# Fitting a minibinder to an arginine-rich site

An arginine, reaching out from a helix toward the binder's aromatic rings, is the landmark of this site. Other arginines surround it, and a small nonpolar patch lies alongside. The target is a mycothiol-dependent maleylpyruvate isomerase metal-binding domain-containing protein, and the binder is a helical miniprotein of 63 residues.

Target sequence: MDYVRFQHLFQAEGLRLGQAAVTDMDAPVPSCPGWTVADVVRHSVLMYTDATGQLRSDGRPEGRPQPGDPNGKGDLLDTYTRAHAALVAEMARRDPCDPVEADLPETAAPEVLESDGPGPGTAGFLVRRMAREAAVHRADIEMAVGTPGPLDAQQALDGIDEVLGVLLPAHYDGGARDGASGRTIGVHSNRHHWRLTMRRGGVSISREPGFSDAAVTGEPAELLLYLWGRRPGTVVSRTGDRTVLAAFRRRLAASMV

Starting binder: MKKEKVSKEEKQKRIQILNMLGGEERSESIKFFLEMGYISKEDVENYPGSKFFTKEEIEEVLK

Folding the sequences together gives this model.
């Protein structure tokens, strides 16, 4: 997917998120325990404001603007709408190769990434992430208020590649043993394959079909949401070694907290 | 093998990991964390699990 497609997805998903939130700001969000719809909206305001600052900083962290206070005066939904619009406008002013602060842990080297997407430290990398974050939190709110809507299949396939090829290798440092090292897991959707060899401090991904100790297969949207911990394992086909599946899921969860 | 002292921060991270899992993946992960000494039986019993841990799940893991 290209930069313009990610901008469009972020814009559309952010609008859906705000529309769903109107239904019940006080509703608990099952996929974010302890949070209400309002808490997800506040989190999104902070995330969008920070991303706007990263795009404006041109890769210079010391010059990055501070996010506004999401709990300040005014309506929360109005604050959300302004933060969303500001980020959309900033994305439209940028080129995919524009430098931004790299959104990686200090210990992660860029070469450990196994994604075919935009490189870290670019506007393209940040906008790809924002489009996915908006989609996941839109799904969180829609589920909480009882109006779950569709997730685009091509967007979901890109999100799977980002989760496995960016988040997983960048955010897991191999500190505490998680039982995944030396094990293989296959992630499959139609003709798309991610066969991971999990290592103590990284992963290798083959995009060809083949053997693995365990496998997960599903439709793109269900598979992405399962990988994000938003849908139960009953929405996908899980085969092979169950302890490898659990170890893979632990490593994914660790990379997201 | 003796259990290592676990920082409050590390325990909180492990609890957050379990909150993101469900079904047998979570049950297996609780067993794994107990075996490694990453969490205690008291942690499991006091876990806020009304949505993610059933009474049956907790009883099975603590056997």
């Amino acid at each position: 997917m290209d930069y313009v497609r990610f901008q469009h997805l972020f814009q559309a998903e952010g609008l859906r998120l705000g529309q769903a939130a109107v239904t019940d700001m006080d509703a608990p969000v099952p996929s974010c325990p302890g949070w209400t719809v309002a808490d997800v909206v506040r989190h999104s305001v902070l995330m969008y404001t920070d991303a706007t600052g990263q795009l404006r900083s041109d890769g210079r962290p010391e010059g990055r603007p501070q996010p506004g206070d999401p709990n300040g005066k005014g309506d929360l939904l109005d604050t959300y709408t302004r933060a969303h619009a500001a980020l959309v406008a900033e994305m439209a002013r940028r080129d995919p190769c524009d430098p931004v602060e790299a959104d990686l842990p200090e210990t992660a080297a860029p070469e450990v990434l196994e994604s075919d997407g935009p490189g870290p430290g670019t506007a393209g990398f940040l906008v790809r992430r924002m489009a996915r974050e908006a989609a996941v939190h839109r799904a969180d709110i829609e589920m909480a208020v009882g109006t779950p809507g569709p997730l685009d299949a091509q967007q979901a396939l890109d999100g799977i590649d980002e989760v496995l090829g960016v988040l997983l290798p960048a955010h897991y440092d191999g500190g505490a043993r998680d039982g995944a090292s030396g094990r293989t897991i296959g992630v499959h959707s139609n003709r798309h394959h991610w066969r991971l060899t999990m290592r103590r401090g990284g992963v290798s991904i083959s995009r060809e079909p083949g053997f693995s100790d365990a496998a997960v297969t599903g439709e793109p949207a269900e598979l992405l949401l399962y990988l994000w911990g938003r849908r139960p394992g009953t929405v996908v086909s899980r085969t092979g070694d169950r302890t490898v599946l659990a170890a893979f899921r632990r490593r994914l969860a660790a990379s997201m907290v | 093998m003796k259990k290592e002292k676990v920082s409050k921060e590390e325990k909180q991270k492990r609890i957050q990991i379990l909150n993101m899992l469900g079904g047998e993946e979570r049950s297996e992960s609780i067993k794994f964390f107990l075996e490694m000494g990453y969490i205690s039986k008291e942690d499991v019993e006091n876990y806020p699990g009304s949505k993610f841990f059933t009474k049956e799940e907790i009883e099975e893991v603590l056997k």

Nothing here is measured experimentally; both the structures and the effects on binding are computed predictions.

That arginine is the target's Arg250, initially met by binder Ile17, Ser29, Phe32 and Phe33. The binder's first helix covers target Ala253, Ala254, Met256 and Val257, while its second offers acidic side chains to target Arg238, Arg242 and Arg249. Each variant is built on and compared with the current lead, at first the starting binder.

## The nonpolar patch and its borders

What does M20F/E24D/F32Y/E56K do to the starting binder?

Result: It is predicted to be beneficial and becomes the current lead. Binder Phe20 keeps methionine's contacts and adds target Trp228 and Gly229, plausibly because the ring covers more surface. Asp24 pairs with target Arg238 instead of Arg242. Tyr32 hydrogen-bonds to the target's Arg177 backbone as binder Tyr38 stops doing so, and Lys56 makes no lasting contact. No single mutation can be credited.

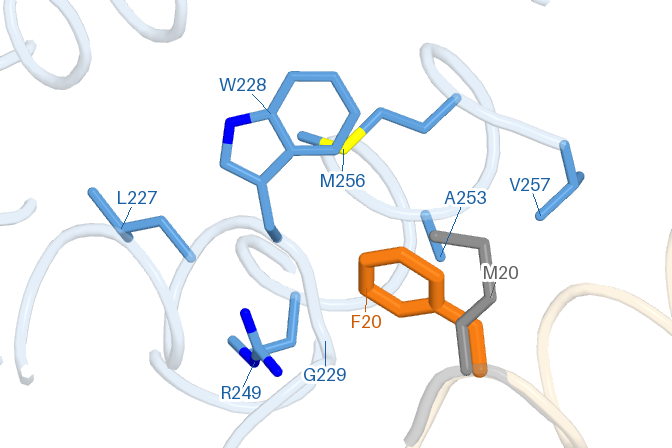
M20F beside target Trp228, Gly229 and Met256, with the old side chain gray, the new one orange and target residues blue. Each close-up shows one of several predicted models, with close polar atoms joined by dashes; the discussion ignores those that don't recur across predictions.

How does E4D/L21R/E28L/Y32T fare?

Result: By the model it is far less likely to bind, and it has no reliable placement. In the current lead, Leu21 rests on target Arg249, Glu28 pairs with Arg242 and Tyr32 lies against Arg250. Adding a positive charge and removing a negative one among these arginines may cause repulsion.

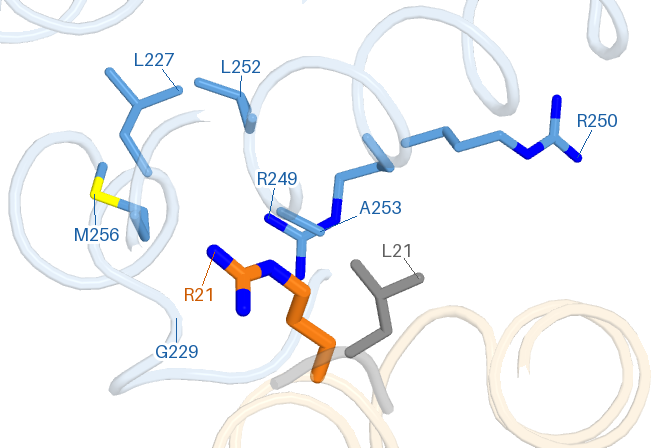
L21R near target Arg249, Arg250 and Ala253.

What follows from R14Q/G23L?

Result: The pair is predicted to be strongly deleterious, leaving the binding mode uncertain. Neither binder position had a steady target partner, so contacts do not explain this. Gly23 lies in a loop and may permit a turn that leucine resists.

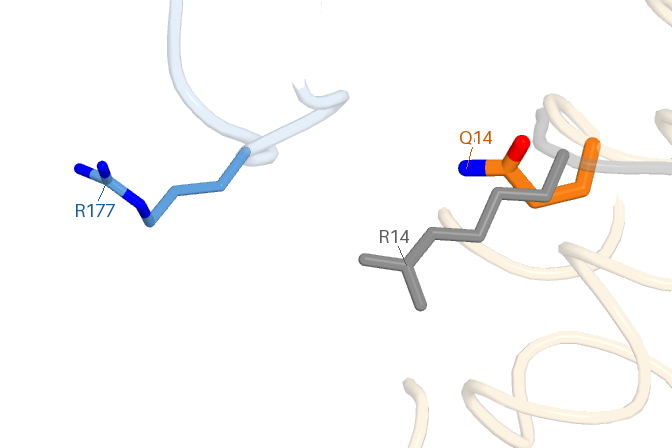
R14Q with target Arg177.

What is the effect of Q16K/F33Y?

Result: It is predicted to be neutral and is not carried forward. Binder Lys16 still touches target Val257 and Tyr33 still lies against target Arg250, suggesting that a long chain and a ring, respectively, suffice. Binder Tyr32 loses its hydrogen bond to the target backbone.

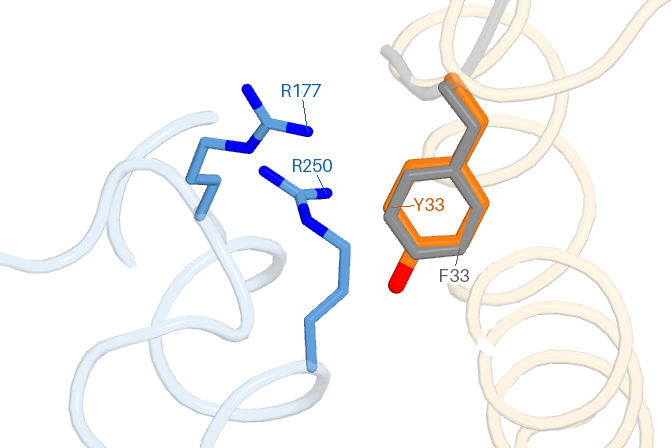
F33Y beside target Arg177 and Arg250.

How does the binder respond to E10Y/I17H?

Result: It becomes much less likely to bind, by the model, and sits differently. Binder Ile17 lay against target Arg250, Ala253 and Ala254, whereas His17 meets Trp228, Gly229, Leu252, Ala253 and Met256. Tyr10 newly reaches target Val257. A polar ring may fit poorly where isoleucine covered the alanines, though either mutation could drive the move.

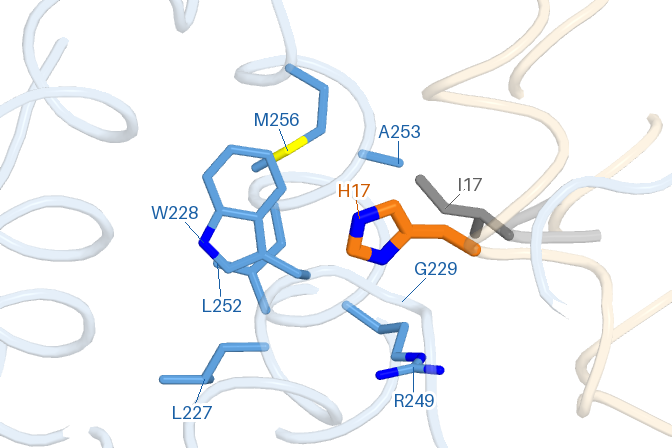
I17H near target Trp228, Ala253 and Met256, with the old binder laid onto the new pose.

## Around the target's Arg249 and Arg250

What happens with E10R/I17L/E28N/S29T?

Result: The model finds this strongly deleterious and cannot settle on a complex. Binder Asn28 lacks the charge that paired with target Arg242. Leu17 and Thr29 alter branching beside target Arg250, to which Ser29 hydrogen-bonded, so even these conservative mutations might disturb the fit.

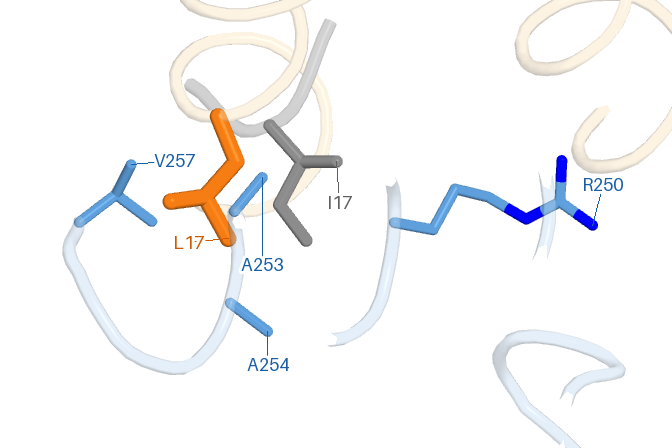
I17L near target Arg250, Ala253 and Ala254, with the variant laid onto the earlier design's pose.

How does E4D/F33K compare?

Result: Binding is predicted to be far less likely, with no dependable arrangement. Binder Glu4 had no regular contact, but Phe33 leaned on target Arg250. An aromatic face suits arginine's flat, charged end, whereas lysine would probably repel it. E4D is not tested alone.

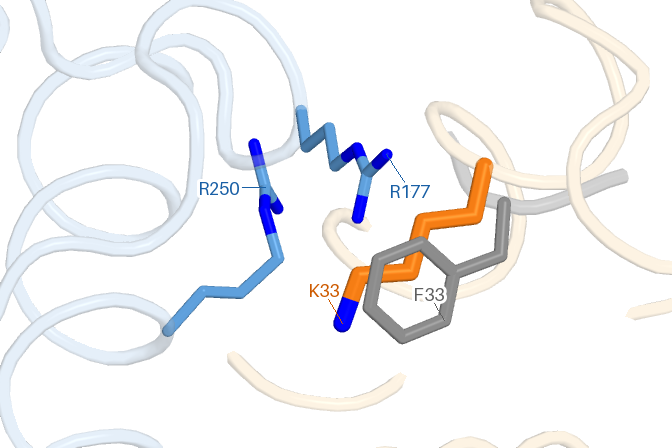
F33K near target Arg177 and Arg250, with the variant laid onto the earlier design's pose.

What comes of E10N/F20M/E25I/Y32R?

Result: This set is predicted to be highly deleterious, and its position on the target is unresolved. Binder Glu25 hydrogen-bonded to target Tyr226 and formed salt bridges with Arg238 and Arg249, which isoleucine cannot do. The variant also gives up the Phe20 ring and puts a positive charge at a position that faced target Arg250.

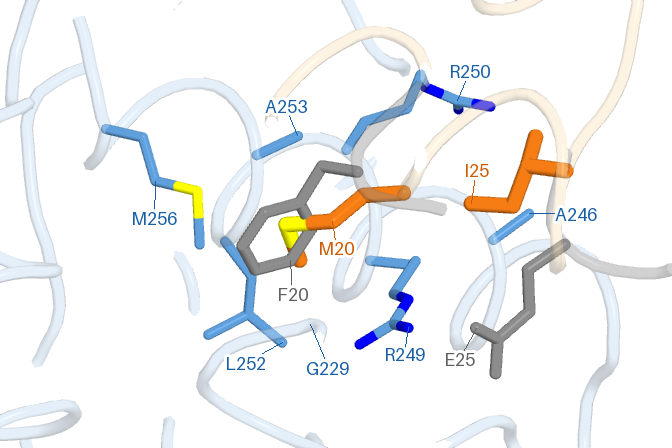
F20M and E25I with target Arg249, Arg250, Ala253 and Met256.

And L21E/E25W?

Result: By the model, it is much less likely to bind, and no trustworthy complex emerges. Both original binder residues touched target Arg249. Tryptophan cannot make Glu25's salt bridges, and an acid at position 21 apparently does not compensate.

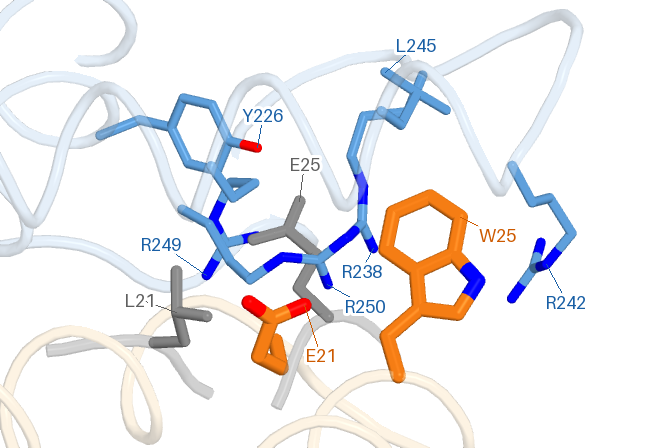
E25W and L21E near target Tyr226, Arg238 and Arg249.

## The first helix and the target's Val257

Where does K13G/F20W/E28L/F33Y leave the design?

Result: The combination is predicted to be neutral, so the current lead stays. Binder Trp20 keeps phenylalanine's partners and adds target Arg249, while Tyr33 remains on target Arg250. Gly13 and Gln16 lose touch with the target. Leu28 trades a salt bridge for packing against target Arg242 and Ala246. Gains may offset losses, but that bridge appears dispensable here.

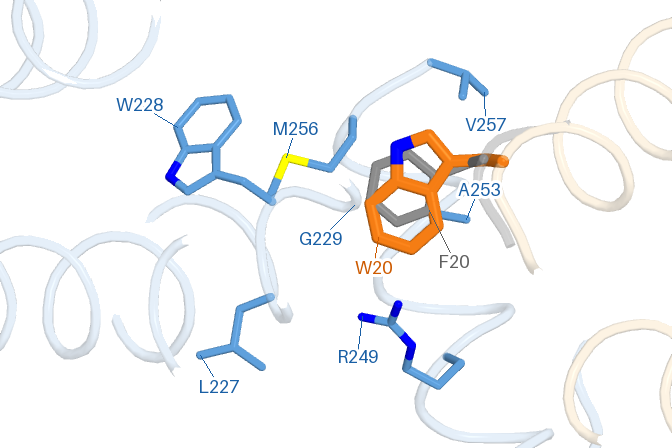
F20W beside target Trp228, Arg249 and Met256.

What does R14Q/Q16K do?

Result: It is more likely to bind, by the model, and becomes the current lead. Binder Gln14 stays off the target, and Lys16 touches target Val257 as glutamine did. Binder Leu21 gains target Ala253, while Tyr32 loses its hydrogen bond to the target backbone. These small shifts do not clearly explain the gain, but the outcome points to G23L as the likelier problem in R14Q/G23L.

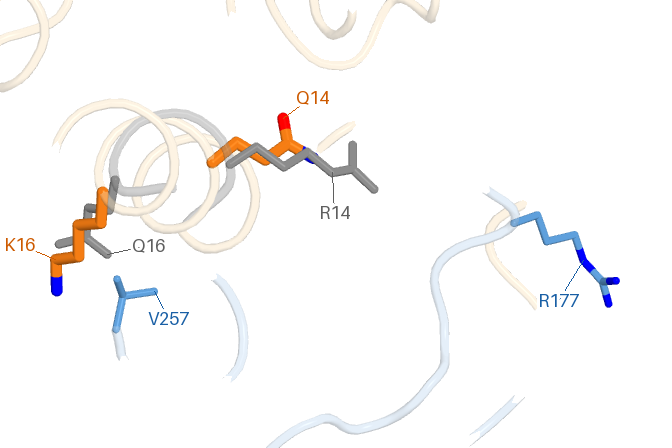
Q16K and R14Q with target Arg177 and Val257.

## The loops and the rim

How does M36E/E57Q fare?

Result: A strongly deleterious effect is predicted. Neither binder position holds a target contact before or after, although binder Phe52 slips off target Gly34. The contacts leave so large an effect unexplained.

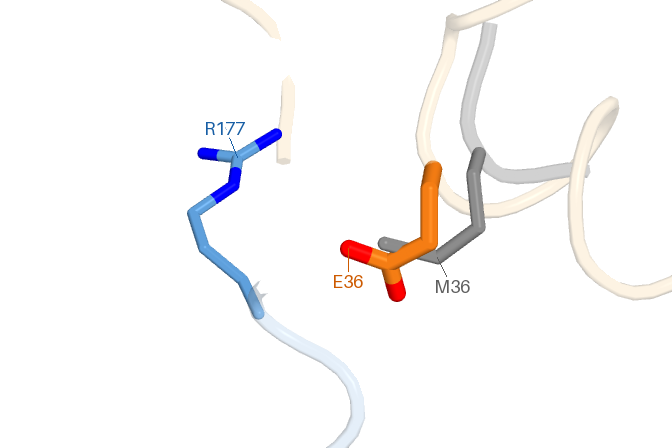
M36E near target Arg177.

What happens with E28R/Y32K/Y38K/F52L?

Result: The model makes binding far less likely and offers no reliable placement. The new positive charges replace binder residues near target Arg242, Arg250 and Arg177, so repulsion is plausible. Leu52 also removes the ring that rested on target Pro33 and Gly34.

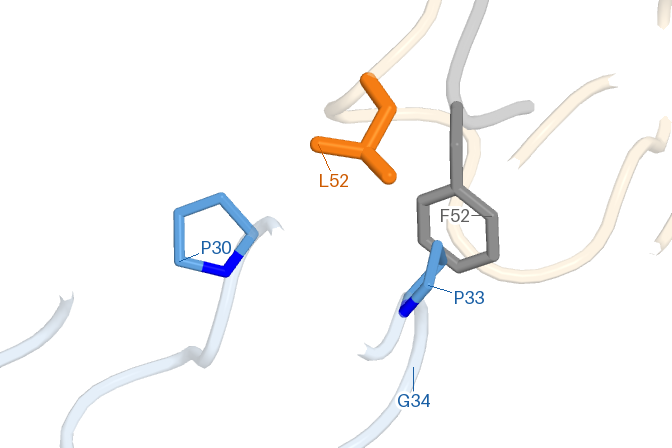
F52L beside target Pro30, Pro33 and Gly34.

What is the effect of G23L/S27E?

Result: It is predicted to be highly deleterious. Neither position steadily touches the target in either design. Elsewhere, binder Leu21 leaves target Ala253 and Phe52 leaves target Gly34, while Glu28 gains a hydrogen bond to target Thr243. Both G23L variants fare badly, supporting the inference that glycine shapes this loop.

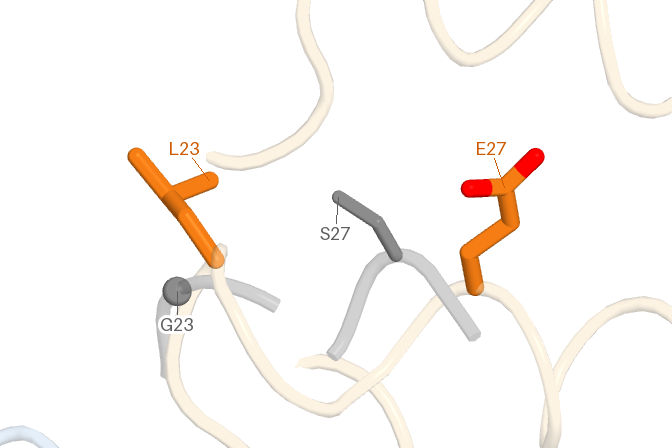
G23L and S27E, with no target residue close enough to be drawn.

## Across the helical face

How does F20N/F33Y/Y38F/F52L compare?

Result: It is much less likely to bind, by the model. Binder Asn20 only grazes target Ala253 and Val257, and Leu52 loses target Pro33 and Gly34. Tyr33 keeps target Arg250, while Phe38 and Glu4 engage target Arg177. Since F33Y appears in neutral variants, lost nonpolar coverage at 20 and 52 is the likelier cause.

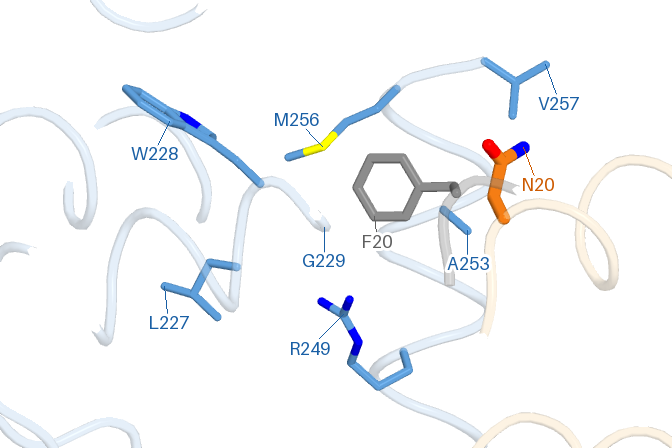
F20N near target Trp228, Ala253 and Val257.

What follows from K16R/I17A?

Result: The prediction is strongly deleterious. Binder Ala17 keeps target Ala253 but no longer reaches Ala254, and Arg16 merely brushes target Val257. Alanine is probably too short to fill the space, and a new salt bridge from binder Glu4 to target Arg177 does not rescue the variant.

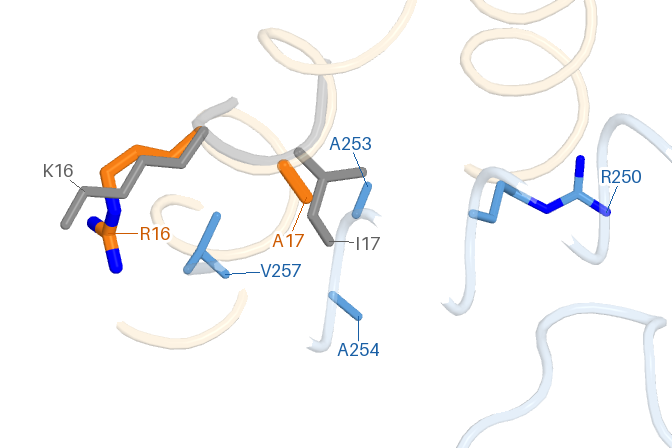
I17A and K16R beside target Ala253, Ala254 and Val257.

What comes of M1S/F20M/D24E/E28R?

Result: By the model, binding becomes far less likely. Binder Met20 loses target Trp228, Gly229 and Val257, and Glu24 switches from target Arg238 to Arg242. Arg28 hydrogen-bonds to target Thr243 but sets a like charge against Arg242, while Ser1 stays clear. Reduced coverage and repulsion may both contribute.

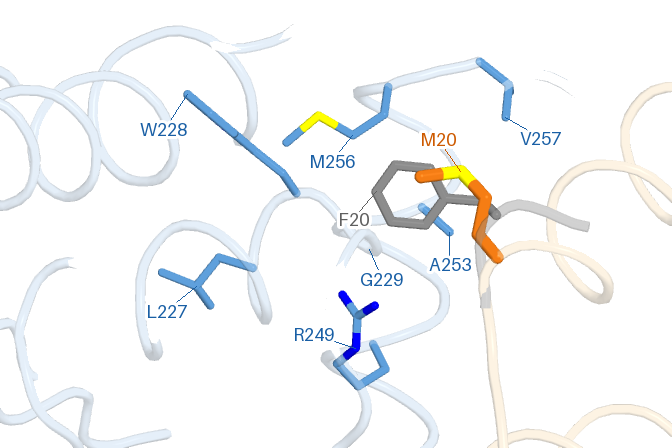
F20M near target Trp228, Gly229 and Val257.

How does the binder respond to K13F/I17V/S29M/Y38W?

Result: The variant is predicted to be deleterious, and the binder shifts. Phe13 adds target Ala254, Val17 keeps the target alanines, and Trp38 meets target Asp178 and Arg250. Met29 spreads over target Ala246, Arg249 and Arg250 but lacks serine's hydrogen bond. The added bulk may displace the binder, so broader contact need not mean a better fit.

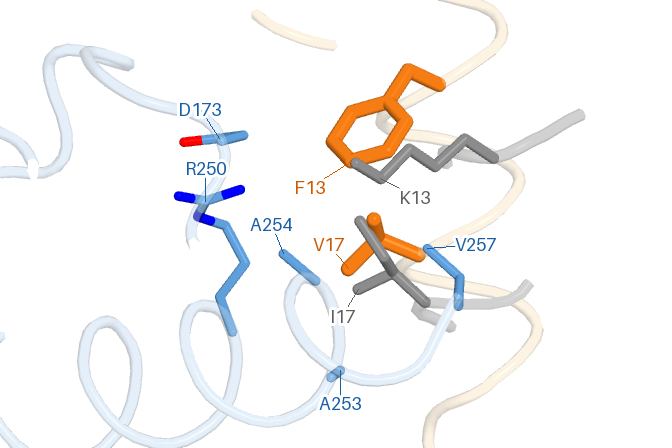
I17V and K13F with target Arg250, Ala254 and Val257.

## The whole interface

The best design overall carries R14Q/Q16K/M20F/E24D/F32Y/E56K. It is predicted to be more likely to bind than the starting binder, and its interface is modelled with confidence.

Final binder: MKKEKVSKEEKQKQIKILNFLGGDERSESIKYFLEMGYISKEDVENYPGSKFFTKKEIEEVLK

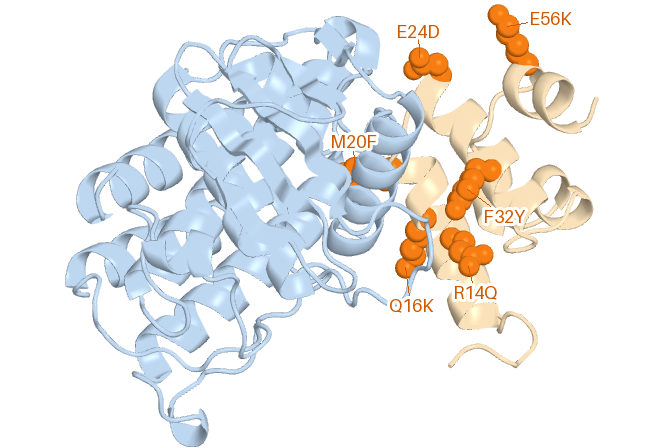
The final complex, with the target pale blue, the binder pale orange and side chains that differ from the start as orange spheres.

Because the mutations come in groups, preferences at single positions are inferences. Over the target's nonpolar patch, the predictions favor a large aromatic at binder position 20, supported by Ile17 and Leu21, with Lys13 and Lys16 along target Val257. Among the target's arginines they favor binder acids, especially Glu25 facing Tyr226, Arg238 and Arg249, with Asp24 nearby and a more negotiable Glu28. Around target Arg250 they favor a small hydrogen-bonding Ser29 and rings at 32 and 33, while binder Phe52 covers target Pro33 and Gly34.

The predictions disfavor positive charges facing the arginines, very small or polar side chains at binder positions 17 and 20, and leucine in place of the binder's loop residue Gly23.